Designing a minibinder against a Streptomyces SCP2 domain

A surface that mixes methionine, leucine and phenylalanine with arginine and aspartate poses a chemical problem: a binder must cover the oily groups without stranding the charged ones away from water. Our target, an SCP2 sterol-binding domain-containing protein from Streptomyces, has such a surface, and the binder is a 94-residue miniprotein.

Target sequence: MTSPTAATPSATPPGQVGNLQFLTEEYFRHFAALAEALPRIERANVDVHYAVHQAPGGDIDYSLRIRSGRVARIGLGALKRPNLRISVHYEDLRDLHTGRQHPAAAFMKGVMKVAGDRAALMDLMLVLQTAQYQQLMARLAQETNHG

Starting binder: MSKKELKKELIKFLEKIEKQSGSAKSKKIIKILHYLFVIVAMAPDDDKKVLKIVKKAIKKLEKGDVDVFDEVMDELRKVLKESKDDEYIEFSIN

Folding the sequences together gives this model.
Amino acid sequence: MTSPTAATPSATPPGQVGNLQFLTEEYFRHFAALAEALPRIERANVDVHYAVHQAPGGDIDYSLRIRSGRVARIGLGALKRPNLRISVHYEDLRDLHTGRQHPAAAFMKGVMKVAGDRAALMDLMLVLQTAQYQQLMARLAQETNHG
Amino acid sequence: MSKKELKKELIKFLEKIEKQSGSAKSKKIIKILHYLFVIVAMAPDDDKKVLKIVKKAIKKLEKGDVDVFDEVMDELRKVLKESKDDEYIEFSIN
């Protein structure tokens, strides 16, 4: 257990809903609940496999299935035939999630490797650019323990 | 017009617009430039159709036309749907 002496002067004790651990099953369940606010975008249908390297507990695979711009499934586990595969180091993904690193800077540094169908990437970006998605990510960042 | 040259043009434009005030228009342009950069990074080096569409989009954005995004995405989607051989593309600026 890490000492709270340097991190957050107003930290809430563990056991609160707002203390989700990043990229756990509980985190993804909350992600899915918040994602109910996403708008319908009929053309946005994509299966994404995230391969996250060098996480504290080892590499993490998680998947995101988007249907009509909404989250049909998000959770741990790989996909056999994703439209997109995204590889990223854990610390870089965490920095993107917390806002420490801007998406443009991350792409310029090559911190994310994207493979797959280019049209599928465009479909994913239709969802990511919505105000509702930005609000979802902001809420998640506030409720997640980033260590 | 090469992929490298277009990526440099996008970066230069991004740097220019970031120096301006944080207006709603400037924020929208920055968002569009980020997505165009990703699309260019995924394109094969000699994909003239994708690069031409992106170059046209940059010209419209330079004129302040922020409503270009839907048009550009529709054009790119049509071209990219006809290409099925891009299984893996790394995004790196090394």
């Amino acid at each position: 257990m890490t000492s709270p002496t340097a991190a957050t002067p107003s930290a809430t004790p563990p056991g609160q809903v707002g203390n989700l651990q990043f990229l756990t099953e509980e985190y993804f369940r909350h992600f899915a609940a918040l994602a109910e606010a996403l708008p319908r975008i009929e053309r946005a249908n994509v299966d994404v496999h995230y391969a996250v390297h060098q996480a504290p507990g080892g590499d993490i695979d998680y998947s995101l299935r988007i249907r009509s711009g909404r989250v049909a499934r998000i959770g741990l586990g790989a996909l056999k035939r994703p439209n997109l595969r995204i590889s990223v180091h854990y610390e870089d993904l965490r920095d993107l999630h917390t806002g420490r690193q801007h998406p443009a800077a991350a792409f310029m540094k090559g911190v994310m490797k994207v493979a797959g169908d280019r049209a599928a990437l465009m479909d994913l970006m239709l969802v990511l650019q919505t105000a509702q998605y930005q609000q979802l990510m902001a809420r998640l960042a506030q409720e997640t323990n980033h260590g | 017009m090469s992929k490298k040259e277009l990526k440099k043009e996008l970066i230069k434009f991004l740097e220019k617009i970031e120096k301006q005030s944080g207006s709603a228009k400037s924020k929208k342009i920055i968002k569009i430039l980020h997505y165009l950069f990703v699309i260019v990074a995924m394109a094969p080096d000699d994909d003239k159709k994708v690069l031409k569409i992106v170059k046209k989009a940059i010209k419209k954005l330079e004129k302040g036309d922020v409503d270009v995004f839907d048009e550009v995405m529709d054009e790119l989607r049509k071209v990219l749907k006809e290409s099925k051989d891009d299984e893996y593309i790394e995004f790196s600026i090394n």

Every structure and binding outcome here is a computational prediction, not a measurement. Replacements are always in the binder, and each mutant is built on and compared with the running best, initially the starting design.

1. Y35R, in binder helix 2, is predicted to bind more weakly and is dropped. An aromatic ring gives way to a positive charge, but neither design settles reliably on the target, so contacts cannot explain the difference.

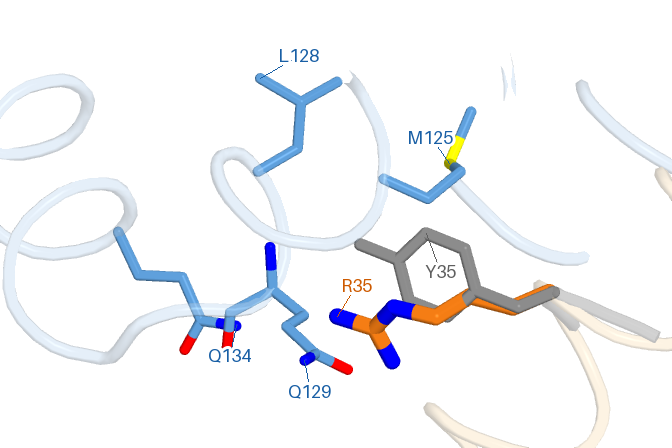
Y35R near target M125, L128, Q129 and Q134, with the old side chain gray, the new one orange and target residues blue. In every panel, a dashed line is a polar contact in that particular model; only those that persist from model to model count as bonds in the text.

2. M42I + I93P is predicted to bind more tightly and becomes the running best. A defined interface appears: I42 in helix 2 touches target R118 and L121 and makes a backbone hydrogen bond to that arginine, while P93 in the binder's tail rests against target F107 and M108. Less flexible nonpolar residues may help seat both segments, though neither replacement can be credited alone.

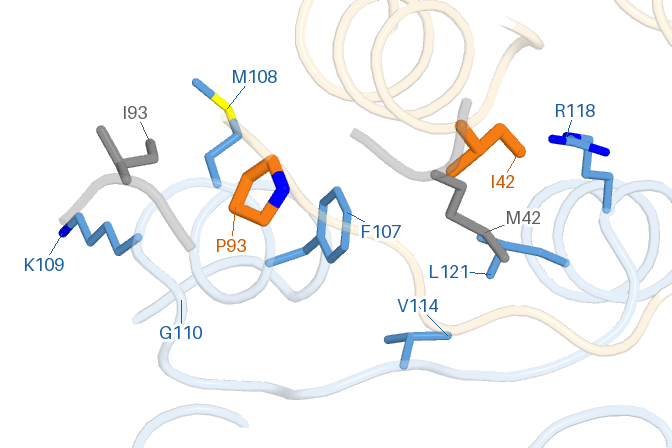
M42I + I93P with target F107, M108, R118 and L121.

3. Y35G + E90F makes predicted binding far weaker and is discarded. Binder Y35 lies against target H102, M125 and Q129, and binder E90 against target A115, whereas the mutant cannot be placed reliably. Glycine removes a side chain and may loosen the helix, but the new phenylalanine could also be responsible.

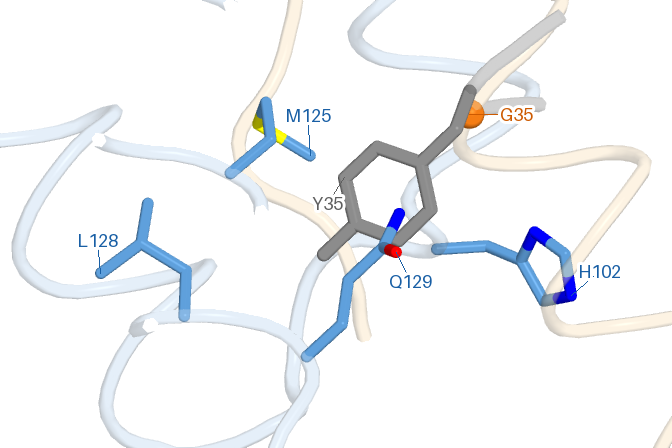
Y35G with target H102, M125, L128 and Q129.

4. I39F + Y88F + E90D + F91M is predicted to bind more weakly and is not kept. Position 39 switches from target M125 to M122. Binder F91 touches target F107, V114, A115, G116, R118 and L121, but methionine keeps only F107, and the tail loses its backbone hydrogen bonds to target V114 and G116. New polar contacts with target R118 apparently fail to compensate.

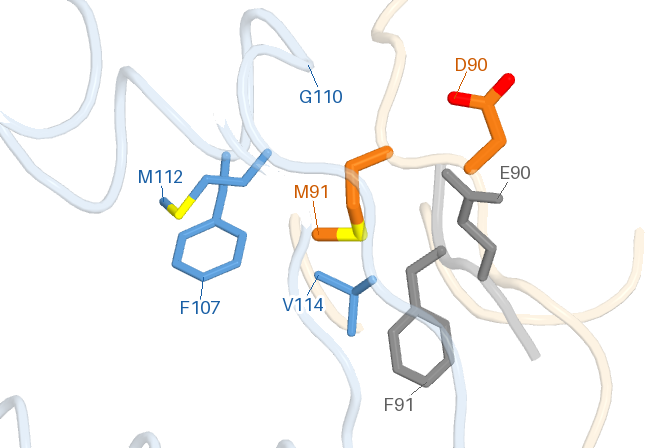
F91M + E90D near target F107 and V114, with the old binder laid onto the new pose.

5. With V38D + I42E, predicted binding is far weaker, so the running best stands. Binder V38 sits against target A104, F107 and M125, and binder I42 against target R118 and L121; the mutant has no dependable binding mode. The likely cost is burying carboxylates against a mostly nonpolar surface.

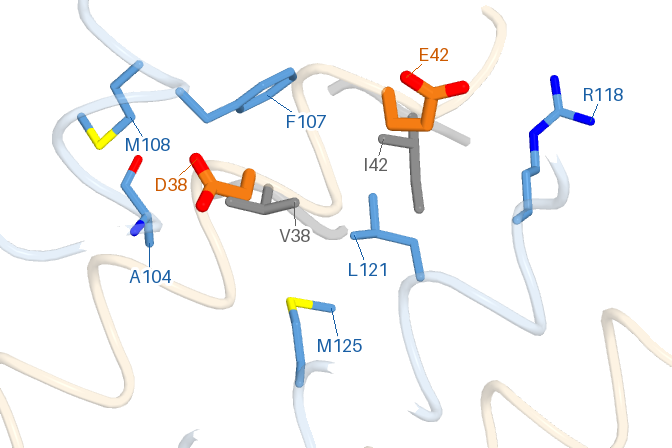
V38D + I42E laid onto the earlier pose, with target A104, F107, R118, L121 and M125.

6. I42T + Y88R leaves predicted binding about the same and is not adopted. The binder shifts, bringing T42 against target F107, V114 and L121. Binder R88 finds no lasting partner where tyrosine meets target A115 and G116, and the backbone bond to G116 goes. New contacts, including binder I11 with target M108, may offset these losses.

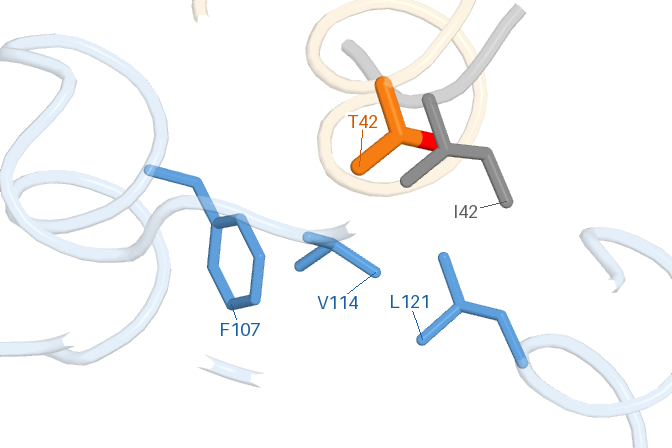
I42T with target F107, V114 and L121, the old binder laid onto the new pose.

7. H34Q + D74L gives stronger predicted binding, and both replacements carry forward. Position 34 moves from target A104 and A105 to M108. In helix 4, position 74 trades a salt bridge with target R43 for simple contact with it. An exposed ion pair may be worth less than added packing, but the two effects are not separated.

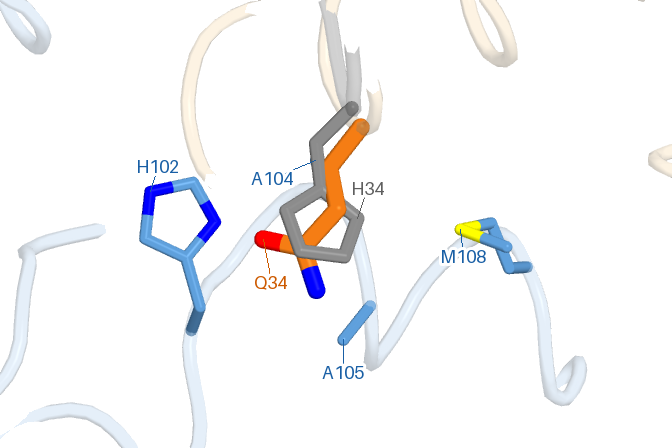
H34Q with target H102, A104, A105 and M108.

8. Y35D + L74E + I89V + P93V is predicted to bind about equally well and is set aside. Binder D35 gains a hydrogen bond to target H102 but gives up target A104 and Q129, while binder E74 restores the salt bridge to target R43. Both valines preserve their predecessors' contacts. Gains and losses may be cancelling.

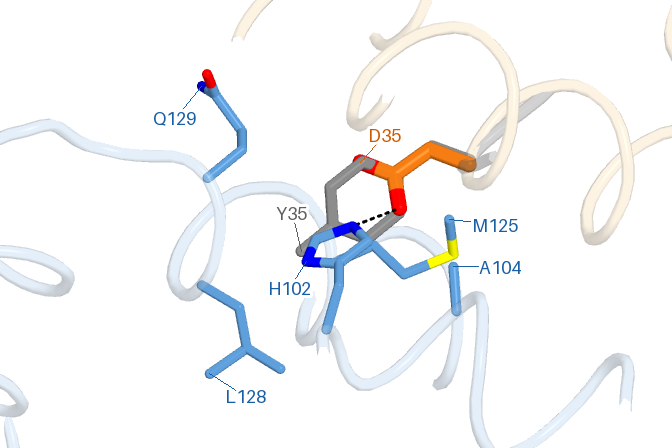
Y35D with target H102, A104, M125 and Q129.

9. R77A is predicted to bind more tightly and is kept. The arginine's salt bridge to target D123 goes, while alanine stays against target R43 and M122 and adds L126. Binder K81 takes over both that bridge and the hydrogen bond to the target R43 backbone. A small residue probably lets the helix fit better while its neighbor supplies the charge.

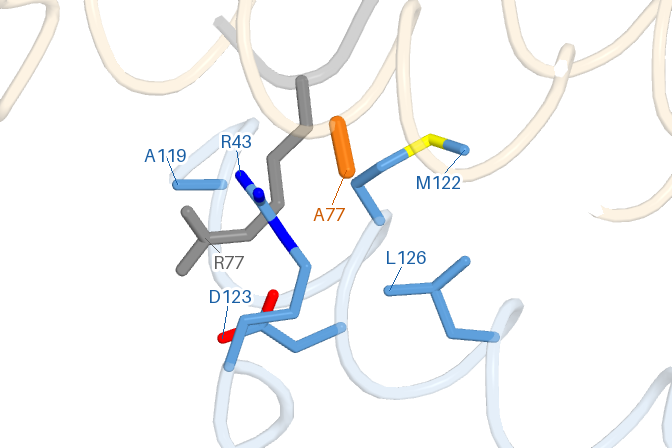
R77A with target R43, M122, D123 and L126.

10. For Y88E, predicted binding is far weaker, and tyrosine stays. The ring covers target A115 and G116, whereas glutamate reaches only A115. That small change hardly explains so large a loss; perhaps a carboxylate is costly beside a strand with no charge to offer at these positions.

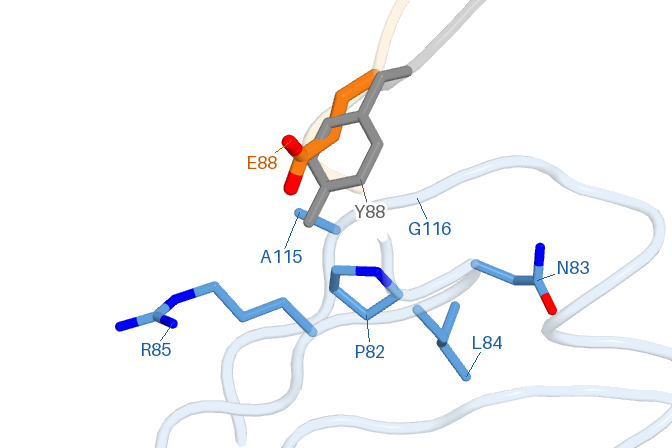
Y88E with target P82, R85, A115 and G116.

11. Y35D alone is predicted to bind more tightly and joins the running best. Aspartate lets go of target Q129, keeps M125 and turns the contact with H102 into a hydrogen bond, which may suit this spot better than a bulky ring. Its companions or the different background may have masked this benefit in mutant 8.

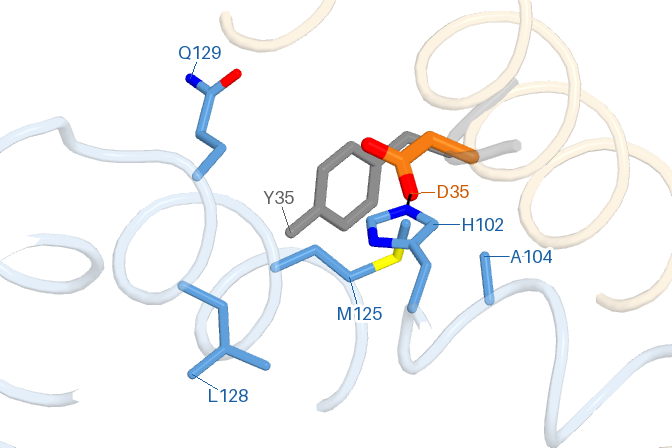
Y35D beside target H102, M125 and Q129.

12. D35Q + P93L is predicted to bind far more weakly and is rejected. Glutamine still touches target M125 but loses the hydrogen bond to H102. Leucine does not hold proline's place against target F107 and M108, and binder F91 slips off target A115, G116 and D117. Either replacement could account for the drop.

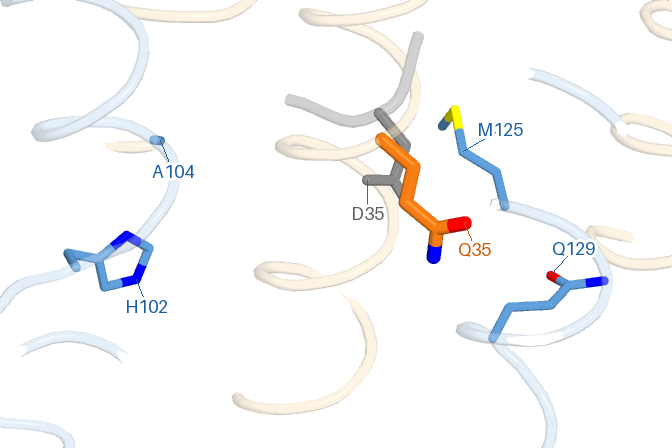
D35Q with target H102, A104, M125 and Q129.

13. Y88W + I89V leaves predicted binding essentially unchanged and is not retained. Tryptophan keeps target A115 and G116 and spreads over P82 through R85, while valine preserves the backbone bond to G116. Elsewhere, binder I42 loses its packing against target R118. Touching more residues does not guarantee a gain.

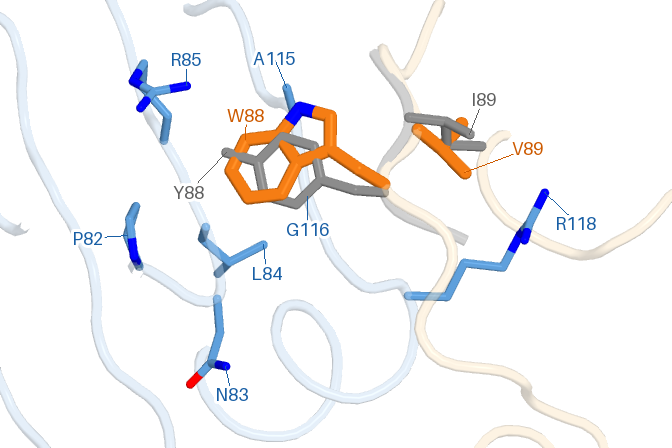
Y88W + I89V with target P82 through R85, A115 and G116.

14. With M73L + K78E + L80M + I89V, predicted binding is stronger, and all four carry forward. Binder L73 exchanges target M122 for L126, keeping M125 and Q129. Binder K78 only grazes target R43, but glutamate forms a salt bridge with it. Binder M80 reaches target R118 as well as M122, and binder V89 maintains the backbone pairing. Charge matching and repacking are both plausible causes.

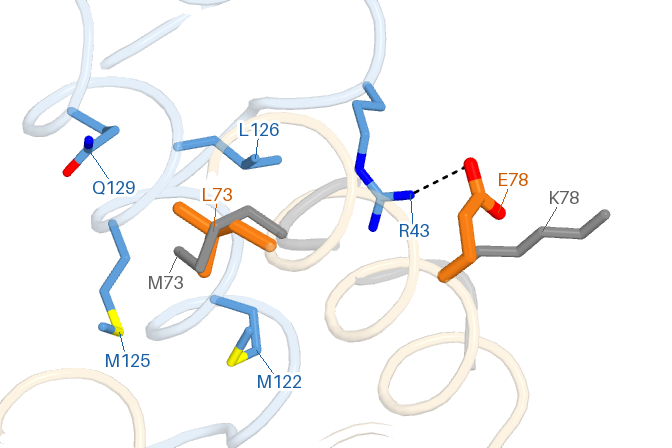
M73L + K78E with target R43, M122, M125, L126 and Q129.

15. F69N + F91M gives far weaker predicted binding and is dropped. Asparagine hydrogen-bonds to target Q129 in place of a ring contact. Methionine retains most partners of binder F91 but misses target F107, and the bond from binder D35 to target H102 also disappears. Losing either aromatic ring may unsettle the wider interface.

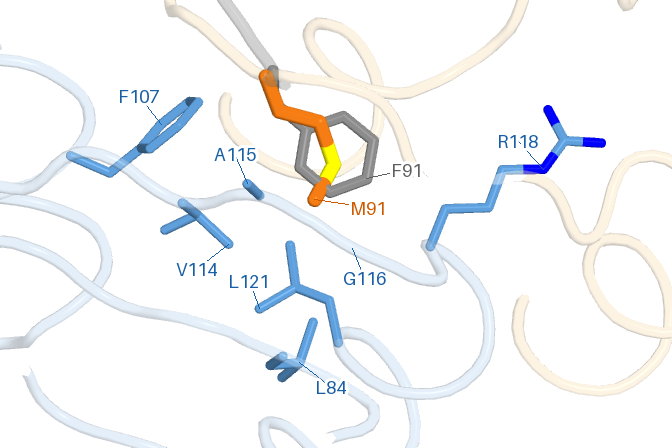
F91M with target F107, V114, R118 and L121.

16. L73K is predicted to bind far more weakly, so leucine remains. Lysine touches target M122 and hydrogen-bonds to Q129 but abandons M125 and L126. The new bond probably cannot pay for putting a charge on this oily helix face.

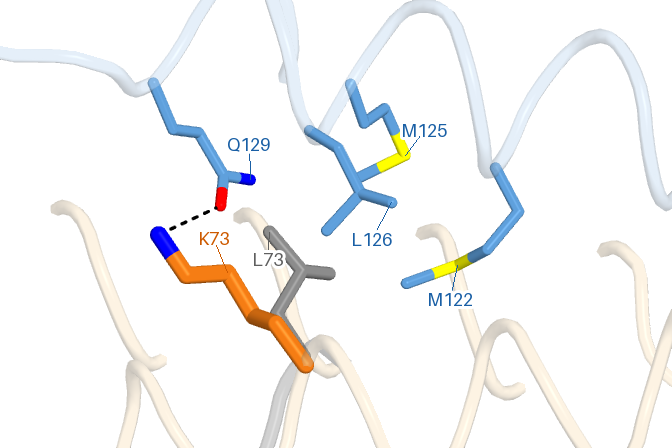
L73K with target M122, M125, L126 and Q129.

17. I39L weakens predicted binding and is not kept. Both isomers touch target M122 and M125, although binder D35 loses contact with the latter. The contacts explain little here; isoleucine's branching may simply fit better.

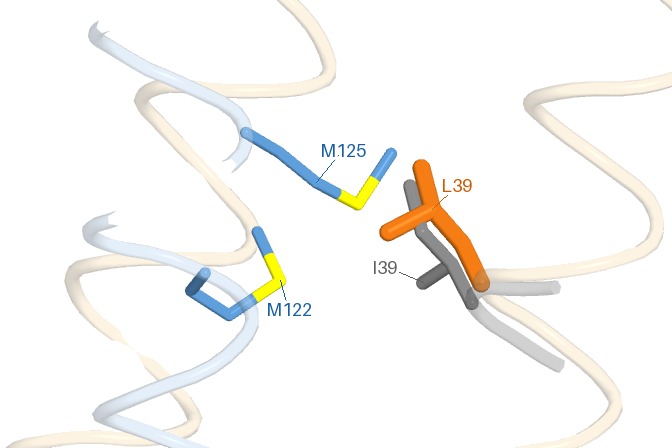
I39L with target M122 and M125.

The overall best is mutant 14, which is predicted to bind far more tightly than the start, with a confidently modelled interface. It carries H34Q + Y35D + M42I + M73L + D74L + R77A + K78E + L80M + I89V + I93P.

Final binder: MSKKELKKELIKFLEKIEKQSGSAKSKKIIKILQDLFVIVAIAPDDDKKVLKIVKKAIKKLEKGDVDVFDEVLLELAEVMKESKDDEYVEFSPN

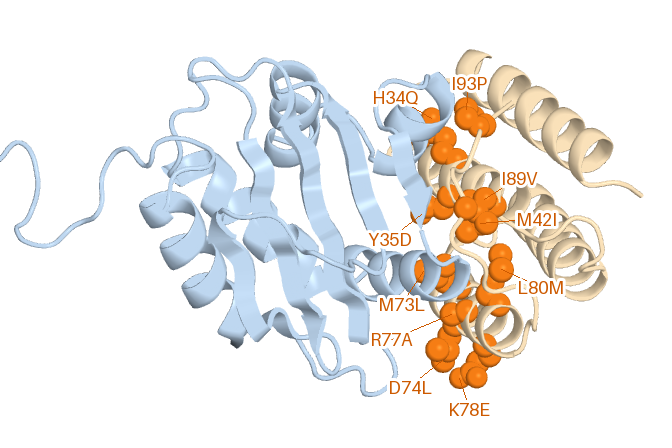
The final complex, with the target pale blue, the binder pale orange and side chains that differ from the start as orange spheres.

The predictions favor a nonpolar core over target F107, L121, M122, M125 and L126, supplied by binder V38, I39, I42 and L73, with a small residue at 77. The binder's tail pairs its backbone at 89 and 91 with target G116 and V114. It fares best with an aromatic ring at 88 and, on evidence from combined replacements, phenylalanine at 91 and a compact residue such as proline at 93.

Around that core, the favored design gives polar residues specific partners: binder D35 meets target H102, binder E78 meets target R43, and binder K81 meets target D123. The predictions argue against charges in the core, glutamate at 88, and changes that pull the tail off the target, even when a new hydrogen bond comes in exchange.